The binder, a nanobody, covers a largely helical surface of an RloB family protein from Gordonibacter urolithinfaciens, where charged side chains lie beside exposed methionine and tryptophan. All structures and binding effects here are computed estimates that await experimental confirmation.

Target sequence: MIKPKLHLIVSEGTKTELQYFQAFADEVNRRFSGEGRRAADRIRFRVKGVGDNTLAVFEEARRLAREWERETGMPPSHVWVVYDKDDFPDERFDEVERLCRCEQDGETAYHALWSNQCVELWFLLHFENLQSDISRNDYCGKLGDCMRQRGLGDRYRKNDPLLFEKLFPLRIEAMRNAERLMARREEGLPPSKCAPGTKVYELFSELEWCFC

Starting binder: EVQLLESGGGLVQAGDSLRLSCAASGRTLRLKAMGWFRQAPGKEREFVAAINRITGVTYYADSVKGRFTISRDNAKNTVYLQMNSLKPEDTAIYYCAAAPSVLPPRRSNPSSYNYWGQGTQVTVSS

In silico complex, binder last:
Amino acid sequence: MIKPKLHLIVSEGTKTELQYFQAFADEVNRRFSGEGRRAADRIRFRVKGVGDNTLAVFEEARRLAREWERETGMPPSHVWVVYDKDDFPDERFDEVERLCRCEQDGETAYHALWSNQCVELWFLLHFENLQSDISRNDYCGKLGDCMRQRGLGDRYRKNDPLLFEKLFPLRIEAMRNAERLMARREEGLPPSKCAPGTKVYELFSELEWCFC
Amino acid sequence: EVQLLESGGGLVQAGDSLRLSCAASGRTLRLKAMGWFRQAPGKEREFVAAINRITGVTYYADSVKGRFTISRDNAKNTVYLQMNSLKPEDTAIYYCAAAPSVLPPRRSNPSSYNYWGQGTQVTVSS
């Protein structure tokens, strides 16, 4: 008997960030976690927020993964840790990726899905091939301009429950733009030295087969 | 279960071109990365090129950049390696590789690929 592959998303982020990833998870769960799917294709997502405490996000991800293992009888295959650089110290931001790499020796793959400076970079990459860092304060305005030009609303709002829906048709462009941005990253550079940069596209790359 | 079948190898002279093909069959829906590695006698298998089948983004080893081009035909589940300006140093068995998920930092590591073809010999004489 083959059980579904379990994916856990742990987000430190704000209301919109959590809503966005919950909508992603809901769409995957709707398509692929139910009975009647081929066993090899079954997956199930769970999303958890850990508040605005980046310093605890990895440890909370481990705790939540073990909690879910107790509920299901098996560990998650993937844990996606989503977090932003913002104003946090470089050392603390960089440590999360190192911890995720070190934890990879079990049945669970931990993925550090950081954004430098913020997840709005990932949203903006749906519209633009951004290659130069911009001020964190400029993302929301630039994103609003892009969304307005596409008829997706008059501005970007941090509590937009439809953000996933609005951006979803543009996800291939976003993945391409993020992949090219990240391919410029010099090997060995810590995440704090990689602005602009985002690894959120890795989640979408892993799950794109679900949407075909 | 994925099977990879390479073709297009052969014996050519330095300066010539060759085009390798790799056709994937079986459960190919989840394949995201495909690429080429090569192995000369007595040497370790080395990265040549890879392509993300979803985004179309390509990657090349420095030794082949500008001379080799990887491309895809997703309708046929096939990738191609166009090899121009061949040198005797390019002589090797070329292996097709594929993976359900290949992240950029690990694309050149053979352990990142789950499926491998049997290889096709490319020999470049001076």

Residues are numbered sequentially along each chain, without an antibody numbering scheme. Mutations are always in the binder, and each mutant is built from and compared with the template, the best design so far.

## Mutant 1: Leu29Phe

Leu29, in CDR1, packs against the target's Trp209. Under Leu29Phe, interaction with the target is predicted to be essentially unaffected, and the template stays. Phenylalanine keeps the contact, suggesting that either hydrophobic side chain serves. The binder's Arg30 also comes near the target's like-charged Lys5.

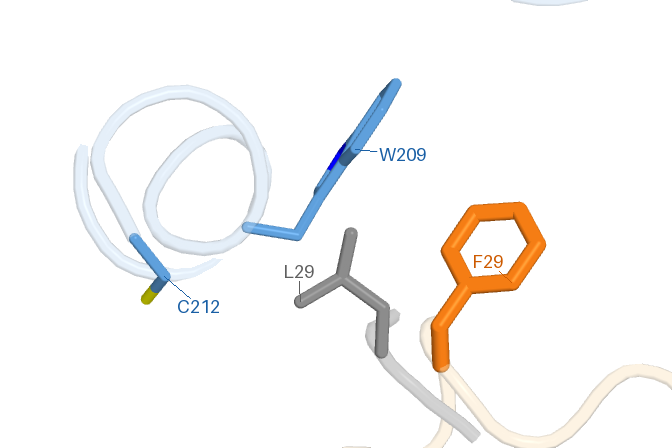
Leu29Phe near Trp209 and Cys212, with the old side chain gray, the new one orange and target residues blue. In every panel, a dashed line is a polar contact in that particular model; the discussion ignores those that don't recur across predictions.

## Mutant 2: Arg30Phe and Val57Trp

Arg30 also rests on the target's Trp209, while Val57, in CDR2, lies against its Glu179 and Arg180. This mutant probably binds far worse. No reliable pose emerges. Tryptophan may be too bulky for position 57, but the two effects cannot be separated.

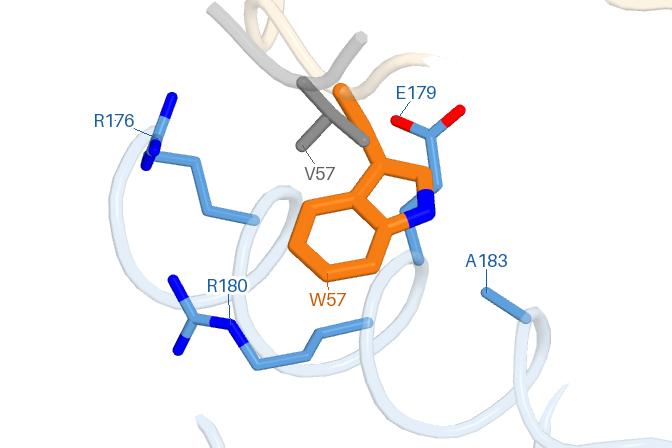
Val57Trp with the target's Arg176, Glu179, Arg180 and Ala183.

## Mutant 3: Leu29Phe and Arg106Thr

Leu29 contacts the target's Trp209, whereas Arg106, in CDR3, has no steady partner. Relative to the template, the pair seems to leave complex formation unaffected, and neither is adopted. Phe29 retains Trp209, Thr106 makes no lasting contact, and the binder's Ile54 gains packing on the target's Ser205 without evident benefit.

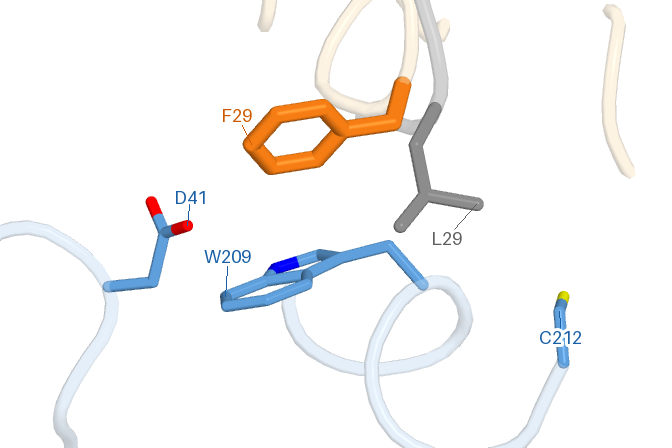
Leu29Phe with the target's Asp41, Trp209 and Cys212.

## Mutant 4: Val57Lys

Val57 packs on the target's Glu179 and Arg180. The model suggests that Val57Lys leaves affinity much lower than before. The binder cannot be placed with confidence. Lysine might in principle pair with Glu179, but its length and its charge beside Arg180 plausibly suit this site poorly.

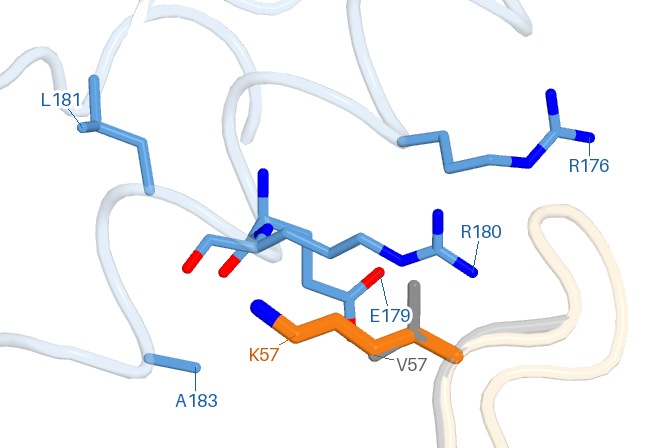
Val57Lys laid onto the earlier design's pose, with the target's Arg176, Glu179, Arg180 and Ala183.

## Mutant 5: Arg30His

Arg30 lies against the target's Trp209. The binder with Arg30His is predicted to roughly match the template, which is retained. Histidine packs on the same tryptophan, so its flat ring can apparently stand in for arginine here.

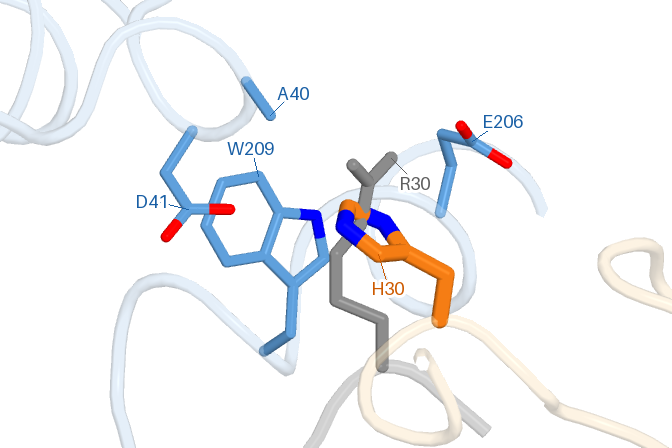
Arg30His with the target's Ala40, Asp41, Glu206 and Trp209.

## Mutant 6: Thr55Val and Tyr59Arg

Both CDR2 residues hydrogen-bond to the target's Glu179. Tyr59 also packs on it, while Thr55 packs on Met175 and Arg176 and forms a backbone hydrogen bond with the latter. Under these mutations, interaction is predicted to be strongly disfavoured. No dependable pose results. Removing two hydroxyls around Glu179 is a plausible cause, though their shares are unknown.

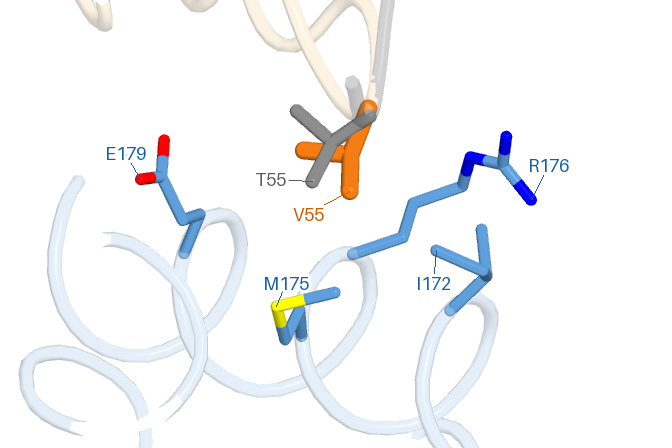
Thr55Val with the target's Ile172, Met175, Arg176 and Glu179.

## Mutant 7: Arg30Met and Thr55Gln

Arg30 covers the target's Trp209, and Thr55 sits among its Met175, Arg176 and Glu179. The mutant probably binds much worse. Its position on the target is uncertain. Glutamine may be too long to reproduce threonine's close hydrogen bond, although Arg30Met could also contribute.

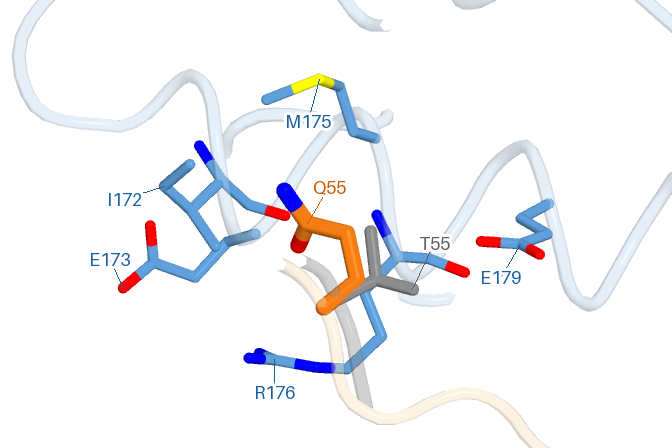
Thr55Gln laid onto the earlier design's pose, with the target's Ile172, Met175, Arg176 and Glu179.

## Mutant 8: Arg27Thr and Ile54Val

Arg27, in CDR1, is near the target's like-charged Arg38, and Ile54, in CDR2, packs on its Met175 and Glu208. Relative to the template, the pair seems to disfavour complex formation. Thr27 has no steady contact, and Val54 keeps both partners with one carbon fewer. Thinner packing may outweigh any relief of repulsion, but neither mutation is isolated.

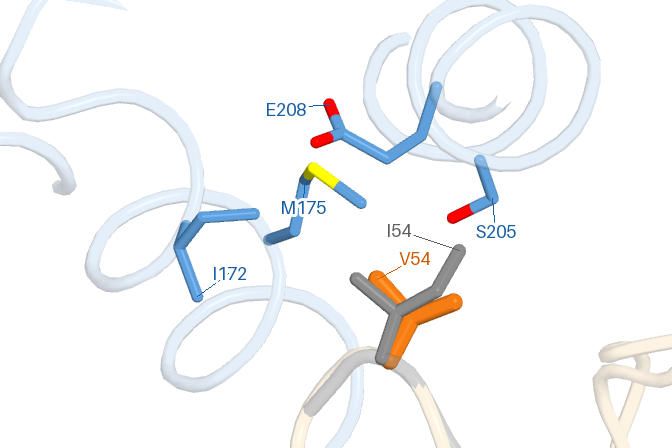
Ile54Val with the target's Ile172, Met175, Ser205 and Glu208.

## Mutant 9: Ala33Ile and Arg106Thr

Neither Ala33, in CDR1, nor Arg106 steadily touches the target. The model suggests that the pair leaves affinity higher than before, and this mutant becomes the template. The new residues also lack steady contacts, so the interface does not explain the gain. Arg106Thr made no evident difference alongside Leu29Phe, which hints at an indirect effect of Ala33Ile, but that mutation is not tested alone.

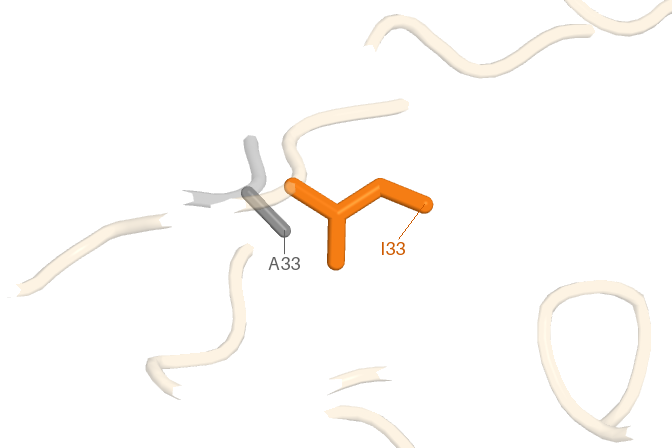
Ala33Ile, with no target residue close enough to be drawn.

## Mutant 10: Asn52Lys and Leu103Tyr

Asn52, in CDR2, packs on and hydrogen-bonds to the target's Glu179, while Leu103, in CDR3, packs on its Glu202. This binder is predicted to underperform the template by a wide margin. It finds no convincing pose. Either larger side chain could crowd its site, and a positive charge facing Glu179 is apparently no guarantee of a fit.

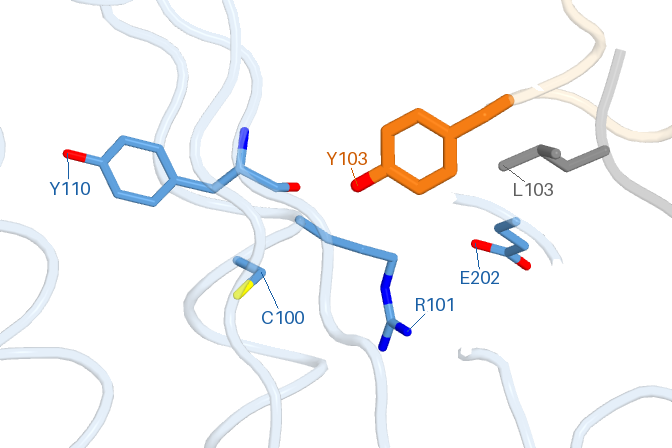
Leu103Tyr laid onto the earlier design's pose, with the target's Cys100, Arg101, Tyr110 and Glu202.

## Mutant 11: Val57Asn

In the current template, Val57 packs on the target's Arg176, Glu179 and Arg180. Under Val57Asn, interaction is predicted to be disfavoured. Asparagine hydrogen-bonds to Glu179, Arg180 and the Arg176 backbone, but no longer packs on Arg176. These bonds may not repay the cost of stripping water from polar groups, so the site seems to prefer compact nonpolar packing.

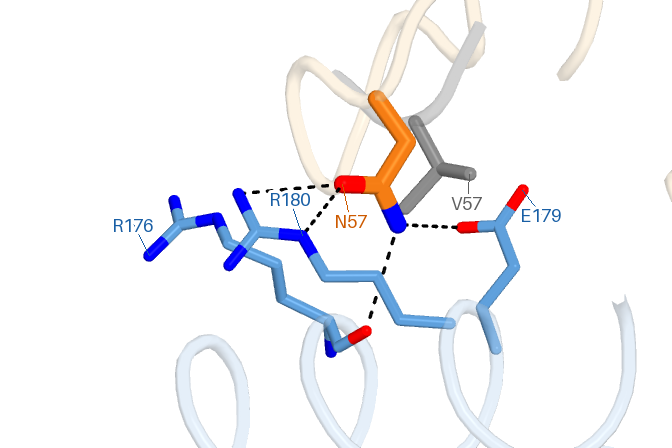
Val57Asn with the target's Arg176, Glu179 and Arg180.

## Mutant 12: Asn52Arg and Val57Ile

Asn52 hydrogen-bonds to the target's Glu179, and Val57 packs on the same stretch of helix. The mutant probably binds far worse. No pose is trustworthy. As with lysine, a long cation may not fit at position 52, though the extra bulk of Ile57 cannot be excluded.

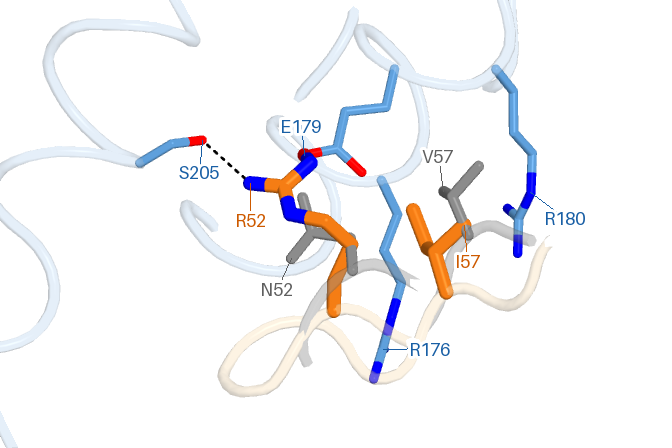
Val57Ile and Asn52Arg with the target's Arg176, Glu179, Arg180 and Ser205.

## Mutant 13: Arg30Gly and Ser101Asn

Arg30 now forms a salt bridge with the target's Asp41 besides packing on Trp209, and Ser101, in CDR3, hydrogen-bonds to the target's Glu206. Relative to the template, the pair seems to strongly disfavour complex formation. The binding mode is unresolved. Glycine cannot supply either Arg30 contact, and asparagine may overfill the serine's place; either could be responsible.

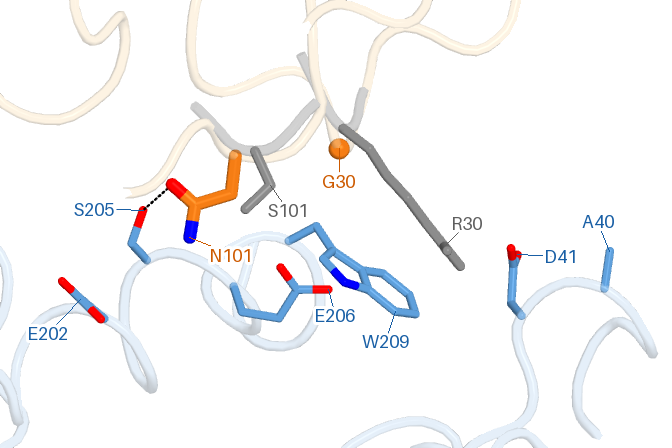
Arg30Gly and Ser101Asn with the target's Ala40, Asp41, Glu202, Ser205, Glu206 and Trp209.

## Mutant 14: Pro100Leu

Pro100, in CDR3, has no steady contact with the target. The model suggests that Pro100Leu leaves affinity much higher than before, and the mutation joins the template. Leu100 only grazes the target's Glu206, but the binder's Val102 now packs on Ser205 and Glu206 and forms a backbone hydrogen bond with Glu206. Removing proline's backbone constraint probably lets the loop settle against this helix.

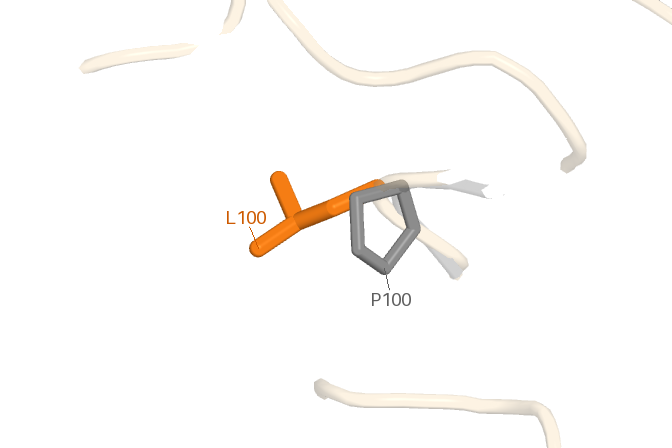
Pro100Leu, with no target residue near enough to be shown.

## Mutant 15: Thr55Ser

Thr55 packs on the target's Met175 and Arg176 and hydrogen-bonds to Arg176 and Glu179. The binder with Thr55Ser is predicted to fall far short of the template. It has no well-defined pose. Serine retains the hydroxyl, so threonine's methyl group appears to matter, perhaps for packing or for orienting that hydroxyl.

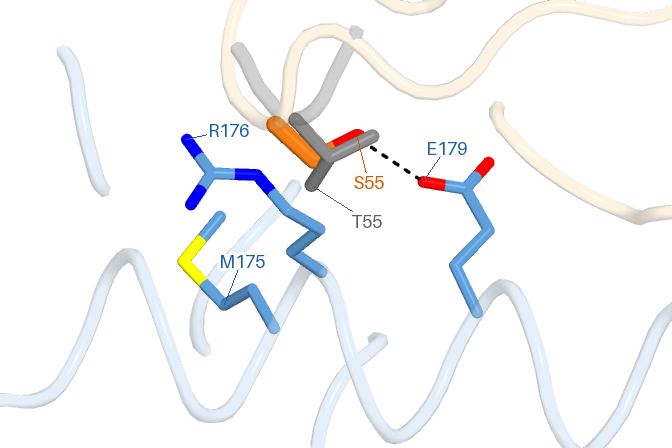
Thr55Ser with the target's Met175, Arg176 and Glu179.

## Mutant 16: Asn52Asp

Asn52 offers its amide to the target's Glu179. Under Asn52Asp, interaction is predicted to be strongly disfavoured. Aspartate still packs there, but like charges replace the hydrogen bond. The binder's Ile54 and Val102 lose the target's Ser205, and Leu103 loses the target's Trp80, suggesting that the repulsion unsettles the wider interface.

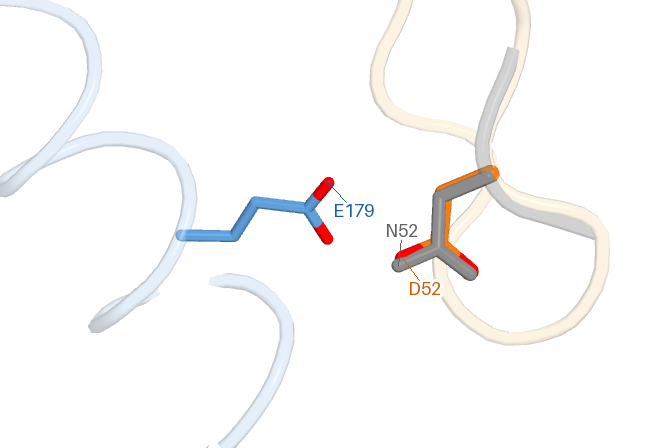
Asn52Asp with the target's Glu179.

## Mutant 17: Thr55Asn

Thr55 links the target's Met175, Arg176 and Glu179. The Thr55Asn mutant probably binds much worse. No credible pose is obtained. Asparagine can donate hydrogen bonds but has a different shape, and all the replacements tried are consistent with a need for both threonine's branching and its hydroxyl.

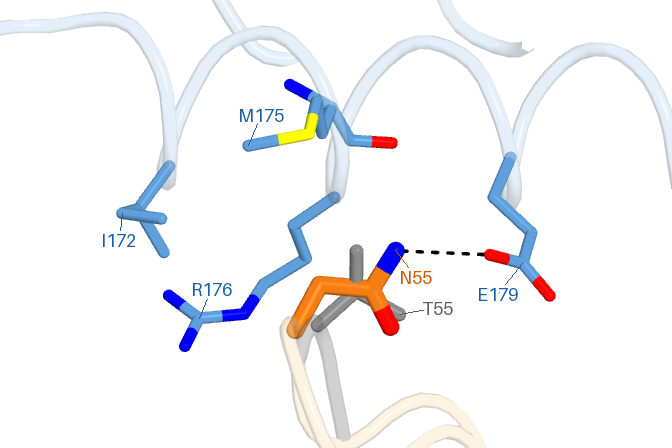
Thr55Asn with the target's Ile172, Met175, Arg176 and Glu179.

## Mutant 18: Leu29Ser and Arg30Ser

Both residues pack on the target's Trp209, and Arg30 also bonds to Asp41 and the Ala40 backbone. Relative to the template, the pair seems to disfavour complex formation. Ser29 only brushes Trp209, and Ser30 has no steady contact. Serines are probably too small to cover the indole ring or reach Asp41.

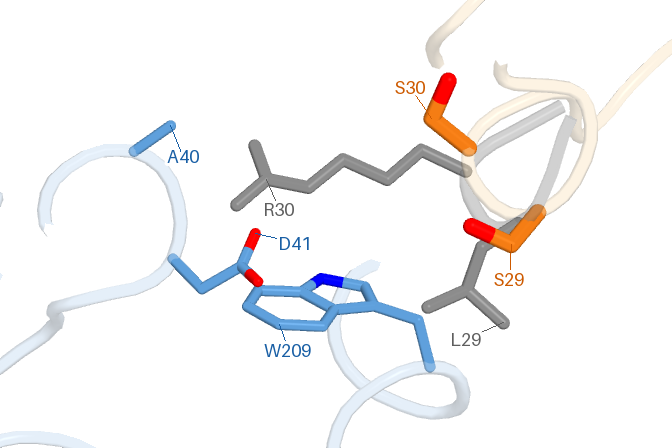
Leu29Ser and Arg30Ser with the target's Ala40, Asp41 and Trp209.

## The final design and what the target favours

The best design is mutant 14, which carries Ala33Ile, Pro100Leu and Arg106Thr. It has a confidently modelled interface and is predicted to bind far better than the starting binder.

Final binder: EVQLLESGGGLVQAGDSLRLSCAASGRTLRLKIMGWFRQAPGKEREFVAAINRITGVTYYADSVKGRFTISRDNAKNTVYLQMNSLKPEDTAIYYCAAALSVLPPTRSNPSSYNYWGQGTQVTVSS

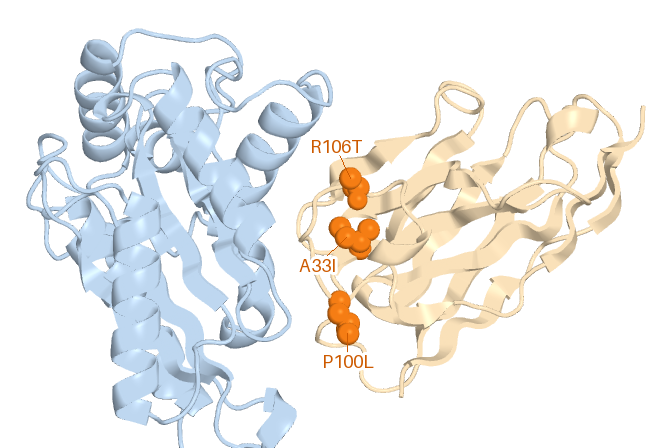
The final complex, with the target pale blue, the binder pale orange and side chains that differ from the start as orange spheres.

The predictions favour a closely fitted CDR2 around the target's Glu179, with neutral hydrogen-bond donors at binder positions 52, 55 and 59: asparagine, threonine and tyrosine. The binder's Arg107 adds a salt bridge to the same glutamate. Compact valine suits position 57, and Ile54 covers the target's Met175, Ser205 and Glu208, although positions 54 and 59 are changed only in double mutants.

The target's Trp209 appears more tolerant, accepting leucine or phenylalanine at binder position 29 and, in the starting design, arginine or histidine at 30. In CDR3, the predictions favour leucine over proline at 100, with Ser101 and Val102 engaging the target's Glu206 and Leu103 packing on its Trp80, His111, Glu202 and Glu206. Ile33 and Thr106 are worth retaining together, although they make no steady contact.

The changes to avoid, by these predictions, are an acid at position 52 and probably a long base there, replacement of Thr55, lysine or asparagine at 57, and shrinking both side chains that cover Trp209.